# Mutating a minibinder against BioD

A lone histidine, set on a strand among helices and loops, marks this site on the ATP-dependent dethiobiotin synthetase BioD from a Gammaproteobacteria bacterium.

Target sequence: MRGFLVTGTDTDVGKTWFMLKFGALLERENQDFHFLKPVESGCIEPNGDIIPKDAVQFSKLENAPLTTICKYMFKAYASPPKAAEMEGKSINIDQILNFIDKNKENDKNFINIVEGCGGFFSPIAQNKLTADLAESLKLPIILVVKNTLGCINHTLLSIQAIKKLNLDLKVIVLNNMSENTPLDNYSEISNYTSIPVVKLEYNQELSEEILKYIK

Starting minibinder: SRREIHRAVENSEEYKAYERALNALKEAYERGASLEEIRRLLRELEKKLEALLEANENAVELAVNFVEFKVKQARRYARLVGEQSEERAAQ

Folding the sequences together gives this model.
Amino acid sequence: MRGFLVTGTDTDVGKTWFMLKFGALLERENQDFHFLKPVESGCIEPNGDIIPKDAVQFSKLENAPLTTICKYMFKAYASPPKAAEMEGKSINIDQILNFIDKNKENDKNFINIVEGCGGFFSPIAQNKLTADLAESLKLPIILVVKNTLGCINHTLLSIQAIKKLNLDLKVIVLNNMSENTPLDNYSEISNYTSIPVVKLEYNQELSEEILKYIK
Amino acid sequence: SRREIHRAVENSEEYKAYERALNALKEAYERGASLEEIRRLLRELEKKLEALLEANENAVELAVNFVEFKVKQARRYARLVGEQSEERAAQ
Repeated sequence: MRGFLVTGTDTDVGKTWFMLKFGALLERENQDFHFLKPVESGCIEPNGDIIPKDAVQFSKLENAPLTTICKYMFKAYASPPKAAEMEGKSINIDQILNFIDKNKENDKNFINIVEGCGGFFSPIAQNKLTADLAESLKLPIILVVKNTLGCINHTLLSIQAIKKLNLDLKVIVLNNMSENTPLDNYSEISNYTSIPVVKLEYNQELSEEILKYIK
Repeated sequence: SRREIHRAVENSEEYKAYERALNALKEAYERGASLEEIRRLLRELEKKLEALLEANENAVELAVNFVEFKVKQARRYARLVGEQSEERAAQ
């Protein structure tokens, strides 16, 4: 299938925020795309409702039924296998892969965008990491990095892990989650890798520059 | 500008009618409406999409391209919902 796996250096680096900004860019370019987030944990609302908040945002932006984007919803804010266990359930990698295969867009004009869970080495299924999903899909990878102290180390470690698995890292997205513009981390990461780095600035549109790197 | 042209289309009666029809279909699907109700809403949406296309067929190229893309997206949503509603009813 044509598409990308969006992973991160860690949990809460802004993968979902990037996904929404990337989808908005593709929409402005009249490019067909489809979001896939097979599993979402942390779905419990204060009123007791079970809502996959990230997948709902994807459904609204894409104008696609939620059921084509997300199937497995777990209450607890924990890794999917842990959250499933807390409910007396399990989640295995074959369920995730089968969902993607059933719901991916096969039309050559579509870009499928799969969101991973947590960071690259984070659990996504029973005894399986996002890295294992990446290996099974063999999709080009977009790595999202929260621009904070220590992010250079986490970025370089993630790059090495992706390279060791012989996966195709296309671009690094440095996510500015506040109004500051810490140019030093952009320059520093760029000095240590030939992988393109694109900035996602606070409350701004994603730059068209990324389109050059994801052909 | 492209954004100004898109906003002008979004403010049209035909665009608003399409949005209402699409939202009605989304709400019905999410609450698990019957296949008969889904099929009725699919037909209503298609009528609004045809009207939206017709209303813009002689518009500037940017408006035509925008409408065609929105109609394609809505028709894809309708197809996916229709297929899933058929599968549910067959079980």

All structures and binding effects here are computed rather than measured. Every mutation is in the binder, and each mutant is built on, and compared with, the best design so far.

## Mutant 1

Problem: Suppose someone swaps in p.Phe69Asp. Is that an upgrade for binding?

Solution: No, a large predicted downgrade. Phe69, on binder helix 4, rests against target Glu27, Asn30, Gln31 and Asp32. With aspartate, the binder cannot be placed reliably. Losing the ring and adding negative charge near two acids probably both hurt.

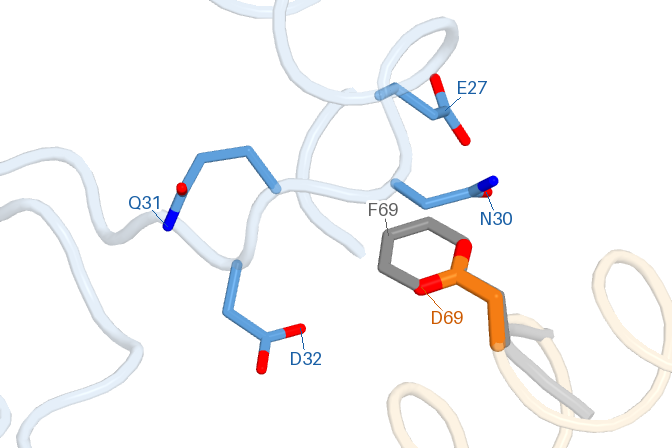
p.Phe69Asp, with the old side chain gray, the new one orange, and target Glu27, Asn30, Gln31 and Asp32 blue. In every panel, a dashed line is a polar contact in that particular model; a bond that most other predictions lack is treated as absent in the text.

## Mutant 2

Problem: Would I regret ordering p.Phe69Tyr + p.Arg76Pro?

Solution: Probably; predicted binding gets far worse. Binder Arg76, on helix 4, hydrogen-bonds to target His34, forms salt bridges with Glu62 and Glu105, and lies against Glu105 and Phe110. The mutant has no convincing docked position. Proline may erase these links and distort the helix, though its effect is inseparable from the tyrosine's.

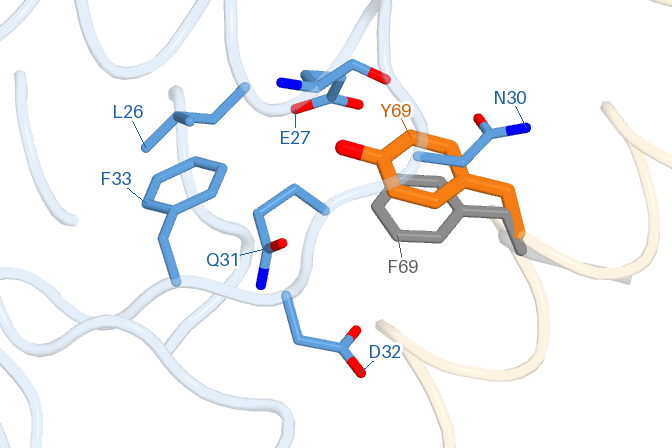
p.Phe69Tyr, overlaid on the earlier pose near target Glu27, Asn30, Gln31 and Asp32.

## Mutant 3

Problem: Is p.Gln84Leu worse at binding than the best design so far?

Solution: No, it is predicted to be better, and is carried forward. This helix 4 position trades a hydrogen bond to target Thr67 for packing against Pro65, whose nonpolar ring plausibly suits leucine.

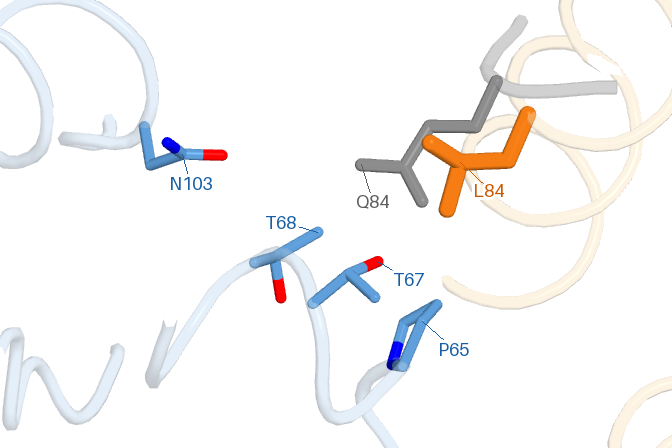
p.Gln84Leu beside target Pro65, Thr67, Thr68 and Asn103.

## Mutant 4

Problem: Would swapping in p.Phe69Tyr + p.Arg76Glu upgrade binding?

Solution: No, it is a steep computed downgrade, and no dependable complex emerges. Glutamate probably repels target Glu62 and Glu105, the arginine's former partners. The hydroxyl added at binder position 69 may also contribute.

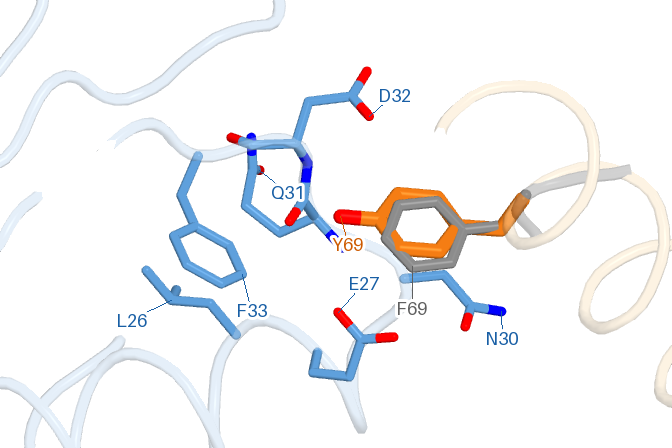
p.Phe69Tyr, superimposed on the earlier pose by target Glu27, Asn30, Gln31 and Asp32.

## Mutant 5

Problem: Is p.His6Tyr an order I would regret?

Solution: Probably; modelled binding falls sharply. Binder His6, on helix 1, only grazes target Arg28 and Asn30, yet tyrosine leaves the binder's placement uncertain. Such faint contacts do not explain the loss.

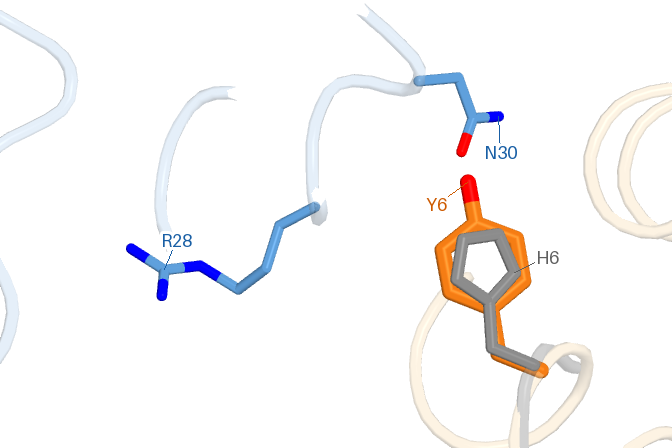
p.His6Tyr, laid over the earlier pose near target Arg28 and Asn30.

## Mutant 6

Problem: Does p.Leu80Trp bind worse than the best design so far?

Solution: Yes, it is predicted to be worse. Both side chains pack from helix 4 against target Pro65 and Thr68. The unchanged partners offer no clear explanation, though the bulky indole may fit less comfortably.

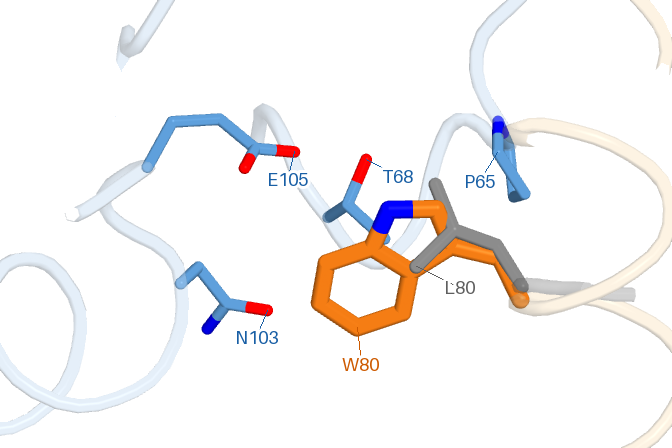
p.Leu80Trp with target Pro65, Thr68, Asn103 and Glu105.

## Mutant 7

Problem: Suppose someone introduces p.His6Tyr + p.Arg76Tyr. Is that an upgrade?

Solution: No, a major predicted downgrade, with no trustworthy binding arrangement. Tyr76 cannot replace arginine's salt bridges to target Glu62 and Glu105. However, p.His6Tyr is very damaging alone, so the cost of Tyr76 is unknown.

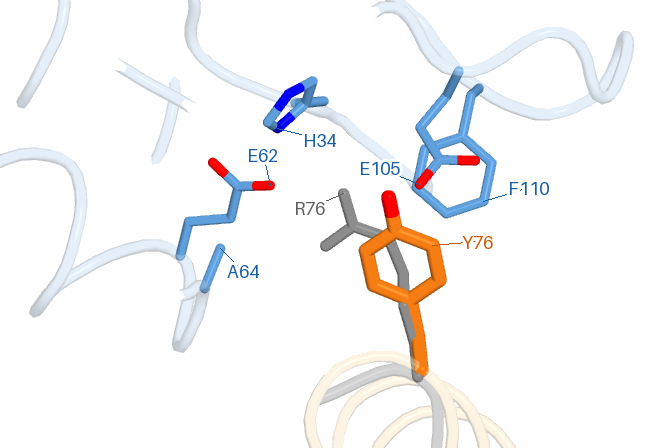
p.Arg76Tyr, overlaid on the earlier pose among target His34, Glu62, Glu105 and Phe110.

## Mutant 8

Problem: As far as binding goes, would I regret p.Lys26Asn?

Solution: Probably; computed binding is far poorer. Binder Lys26, on helix 2, hydrogen-bonds to target Asn63 and leans against it. Asparagine keeps no lasting contact, presumably because it is too short to reach.

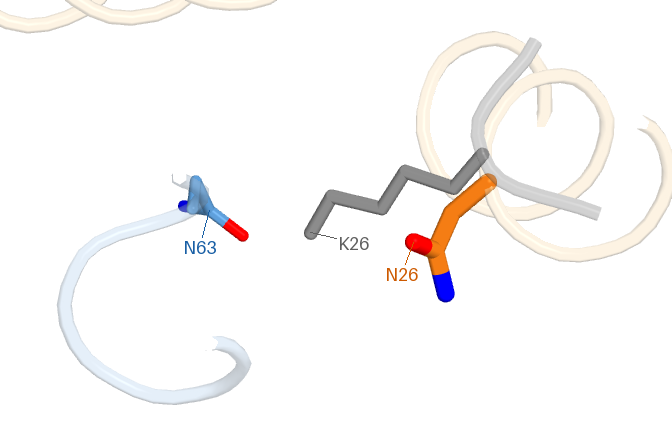
p.Lys26Asn near target Asn63.

## Mutant 9

Problem: Is p.Leu80Asp a worse binder than the best design so far?

Solution: Yes, far worse in the prediction. Aspartate still meets target Pro65, but loses Thr68 and brings its negative charge close to Glu105. Taken with the tryptophan result, this suggests that binder position 80 prefers a medium-sized nonpolar side chain.

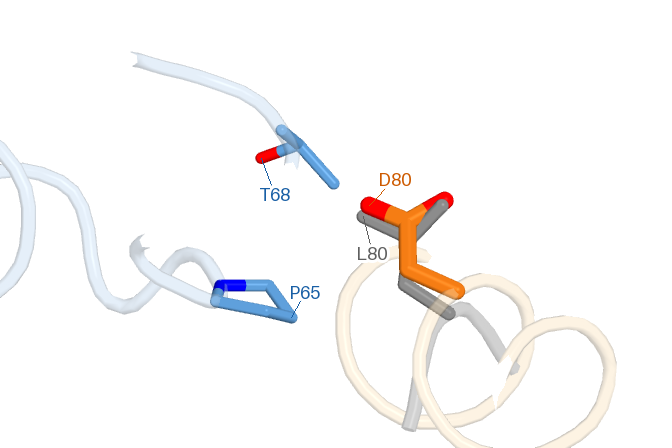
p.Leu80Asp beside target Pro65 and Thr68.

## Mutant 10

Problem: Would substituting p.Gln73Met be an upgrade for binding?

Solution: No, a large modelled downgrade. Binder Gln73, on helix 4, hydrogen-bonds to target Glu27. Methionine's side chain cannot donate that bond, which may be why the mutant finds no clear position on the target.

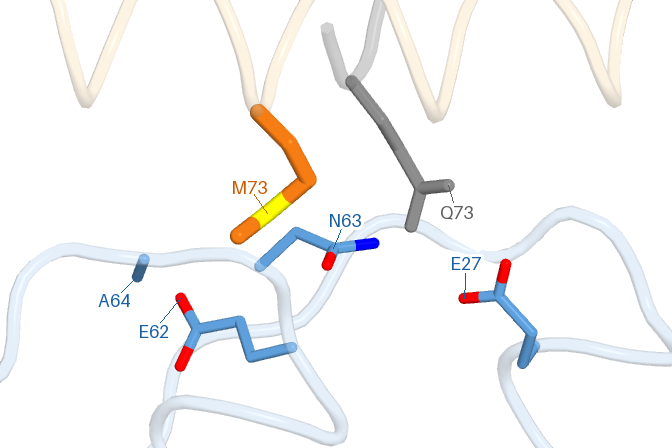
p.Gln73Met, superimposed on the earlier pose near target Glu27, Glu62, Asn63 and Ala64.

## Mutant 11

Problem: Is p.Lys72Arg something I would regret ordering?

Solution: No, it improves predicted binding and is kept. Both residues form a salt bridge from helix 4 to target Asp32, and arginine's flat guanidinium group may pair better with the carboxylate. The gain comes even though binder Lys26 stops packing against target Asn63.

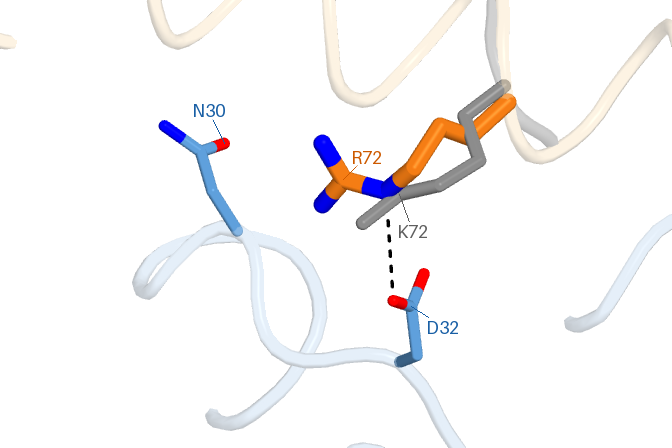
p.Lys72Arg with target Asn30 and Asp32.

## Mutant 12

Problem: Does p.Leu62Glu + p.Asn65Lys bind worse than the best design so far?

Solution: No, it is computed to bind better, and both helix 4 mutations are retained. Binder Leu62 has no stable contact, whereas its glutamate replacement hydrogen-bonds to target Asn30. Binder position 65 only brushes Asn30 before and after.

Meanwhile, binder Gln73 gains hydrogen bonds to target Asn63 and the backbone of target Glu62, plus packing against Asn63. This wider polar network may explain the gain, but neither mutation can be credited alone.

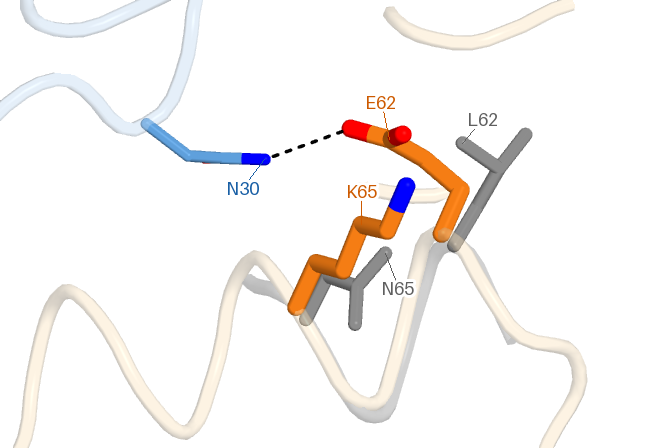
p.Leu62Glu + p.Asn65Lys near target Asn30.

## Mutant 13

Problem: Suppose someone swaps in p.Gln73Arg. Is that an upgrade?

Solution: No, the prediction is more of a wash, so glutamine stays. Arginine turns the hydrogen bond with target Glu27 into a salt bridge and keeps the bond to target Glu62's backbone. It adds packing there and a bond to target Leu61's backbone, but gives up Asn63. Gains and losses seem to cancel.

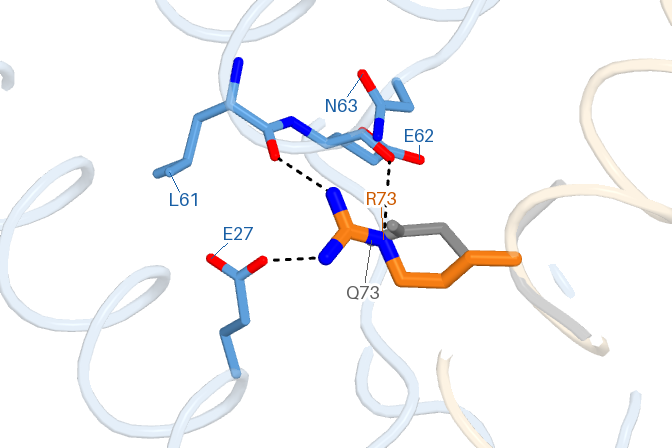
p.Gln73Arg among target Glu27, Leu61, Glu62 and Asn63.

## Mutant 14

Problem: Would I regret ordering p.Gln73Tyr + p.Val81Tyr?

Solution: Probably; expected binding drops steeply, and no reliable docking emerges. A rigid ring may not reproduce binder Gln73's bonds to target Glu27, Glu62 and Asn63. Binder Val81, also on helix 4, just skims target Pro65, and extra bulk could crowd it. Either mutation could be responsible.

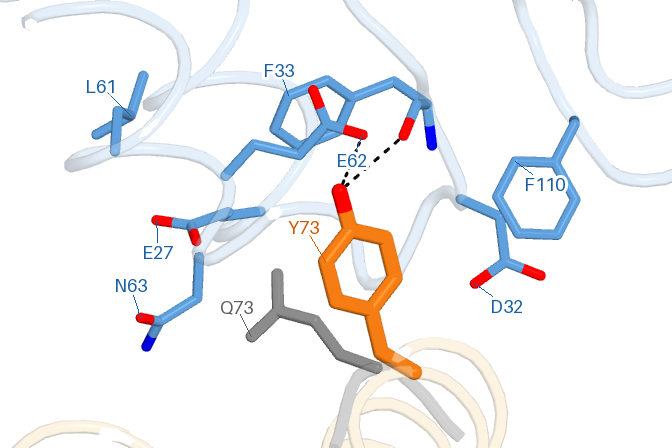
p.Gln73Tyr with target residues including Glu27, Glu62 and Asn63.

## Mutant 15

Problem: Is p.His6Arg worse at binding than the best design so far?

Solution: No, it is predicted to be about equivalent, and histidine stays. Going beyond histidine's faint contacts, arginine lies against target Arg28 and hydrogen-bonds to its backbone and to Asn30. Losses elsewhere may offset this: binder Glu62 drops its bond to target Asn30, and binder Gln73 its bonds to target Glu62 and Asn63.

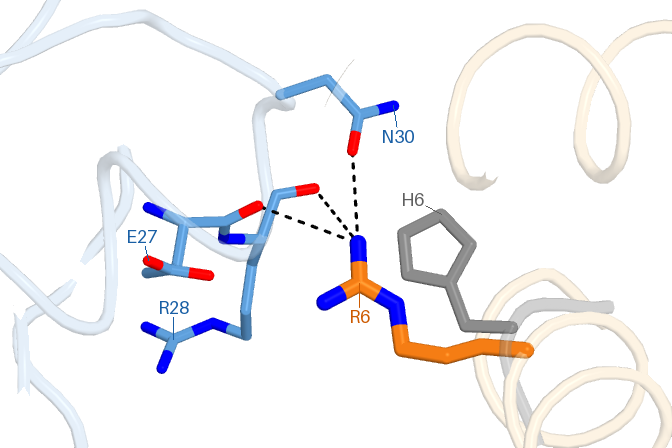
p.His6Arg beside target Glu27, Arg28 and Asn30.

## Mutant 16

Problem: Would swapping in p.Phe66Thr upgrade binding?

Solution: No, it is a predicted downgrade. Either residue at this helix 4 position scarcely reaches target Asn30. Yet binder Glu62 loses its bond to Asn30, and binder Gln73 its bonds to target Glu27 and Glu62. The phenyl ring may support the interface indirectly.

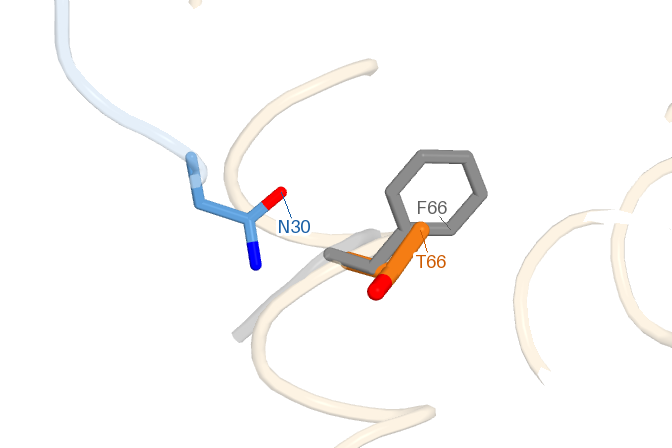
p.Phe66Thr near target Asn30.

## Mutant 17

Problem: Is p.Arg2Leu + p.Tyr29Phe an order I would regret?

Solution: Probably; modelled binding gets far worse. On binder helix 1, Arg2's salt bridge to target Glu29 gives way to a glancing contact with Arg28. On helix 2, binder Tyr29 lightly touches target Pro65 and Thr67, and phenylalanine only Pro65. Binder Glu62 also loses its bond to target Asn30. The missing salt bridge is a plausible cause, but neither mutation is tested alone.

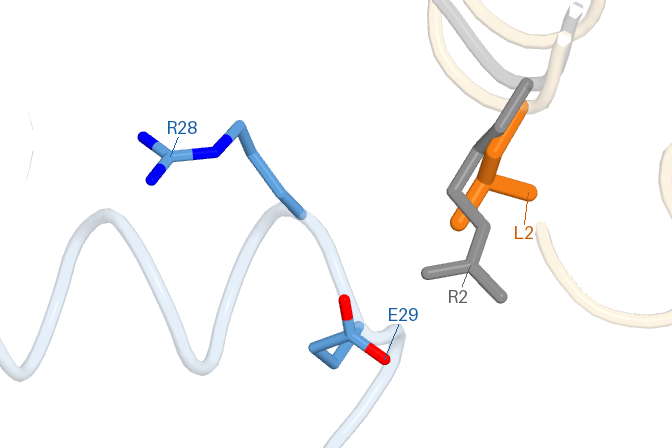
p.Arg2Leu with target Arg28 and Glu29.

## What the target wants

The best design overall carries p.Leu62Glu + p.Asn65Lys + p.Lys72Arg + p.Gln84Leu. It is predicted to bind far better than the start, with a confidently modelled interface.

Final sequence: SRREIHRAVENSEEYKAYERALNALKEAYERGASLEEIRRLLRELEKKLEALLEANENAVEEAVKFVEFKVRQARRYARLVGELSEERAAQ

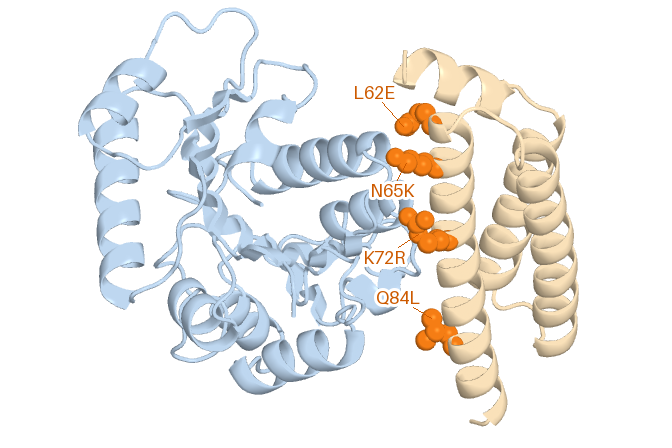
The final complex, with the target pale blue, the binder pale orange, and side chains that differ from the start as orange spheres.

The predictions favor an interface carried mainly by binder helix 4, with positive side chains facing the target's acids: Lys70 to Glu27, Arg72 to Asp32, and Arg76 to Glu62 and Glu105. From helix 1, Arg2 and Arg3 pair with target Glu29 and Glu205.

For packing, they favor binder Phe69 against the target loop around Asn30, with Phe66 retained nearby, and binder Tyr77, Leu80 and Leu84 around target Pro65. For polar contacts, they favor a long Lys26, a flexible hydrogen-bond donor (glutamine or arginine) at binder position 73, and binder Glu62 and Lys65 together.

They argue against aspartate at binder positions 69 and 80, tryptophan at 80, tyrosine at 6, asparagine at 26, threonine at 66 and methionine at 73. Replacing Arg2 or Arg76 also looks risky, though that evidence comes only from double mutants.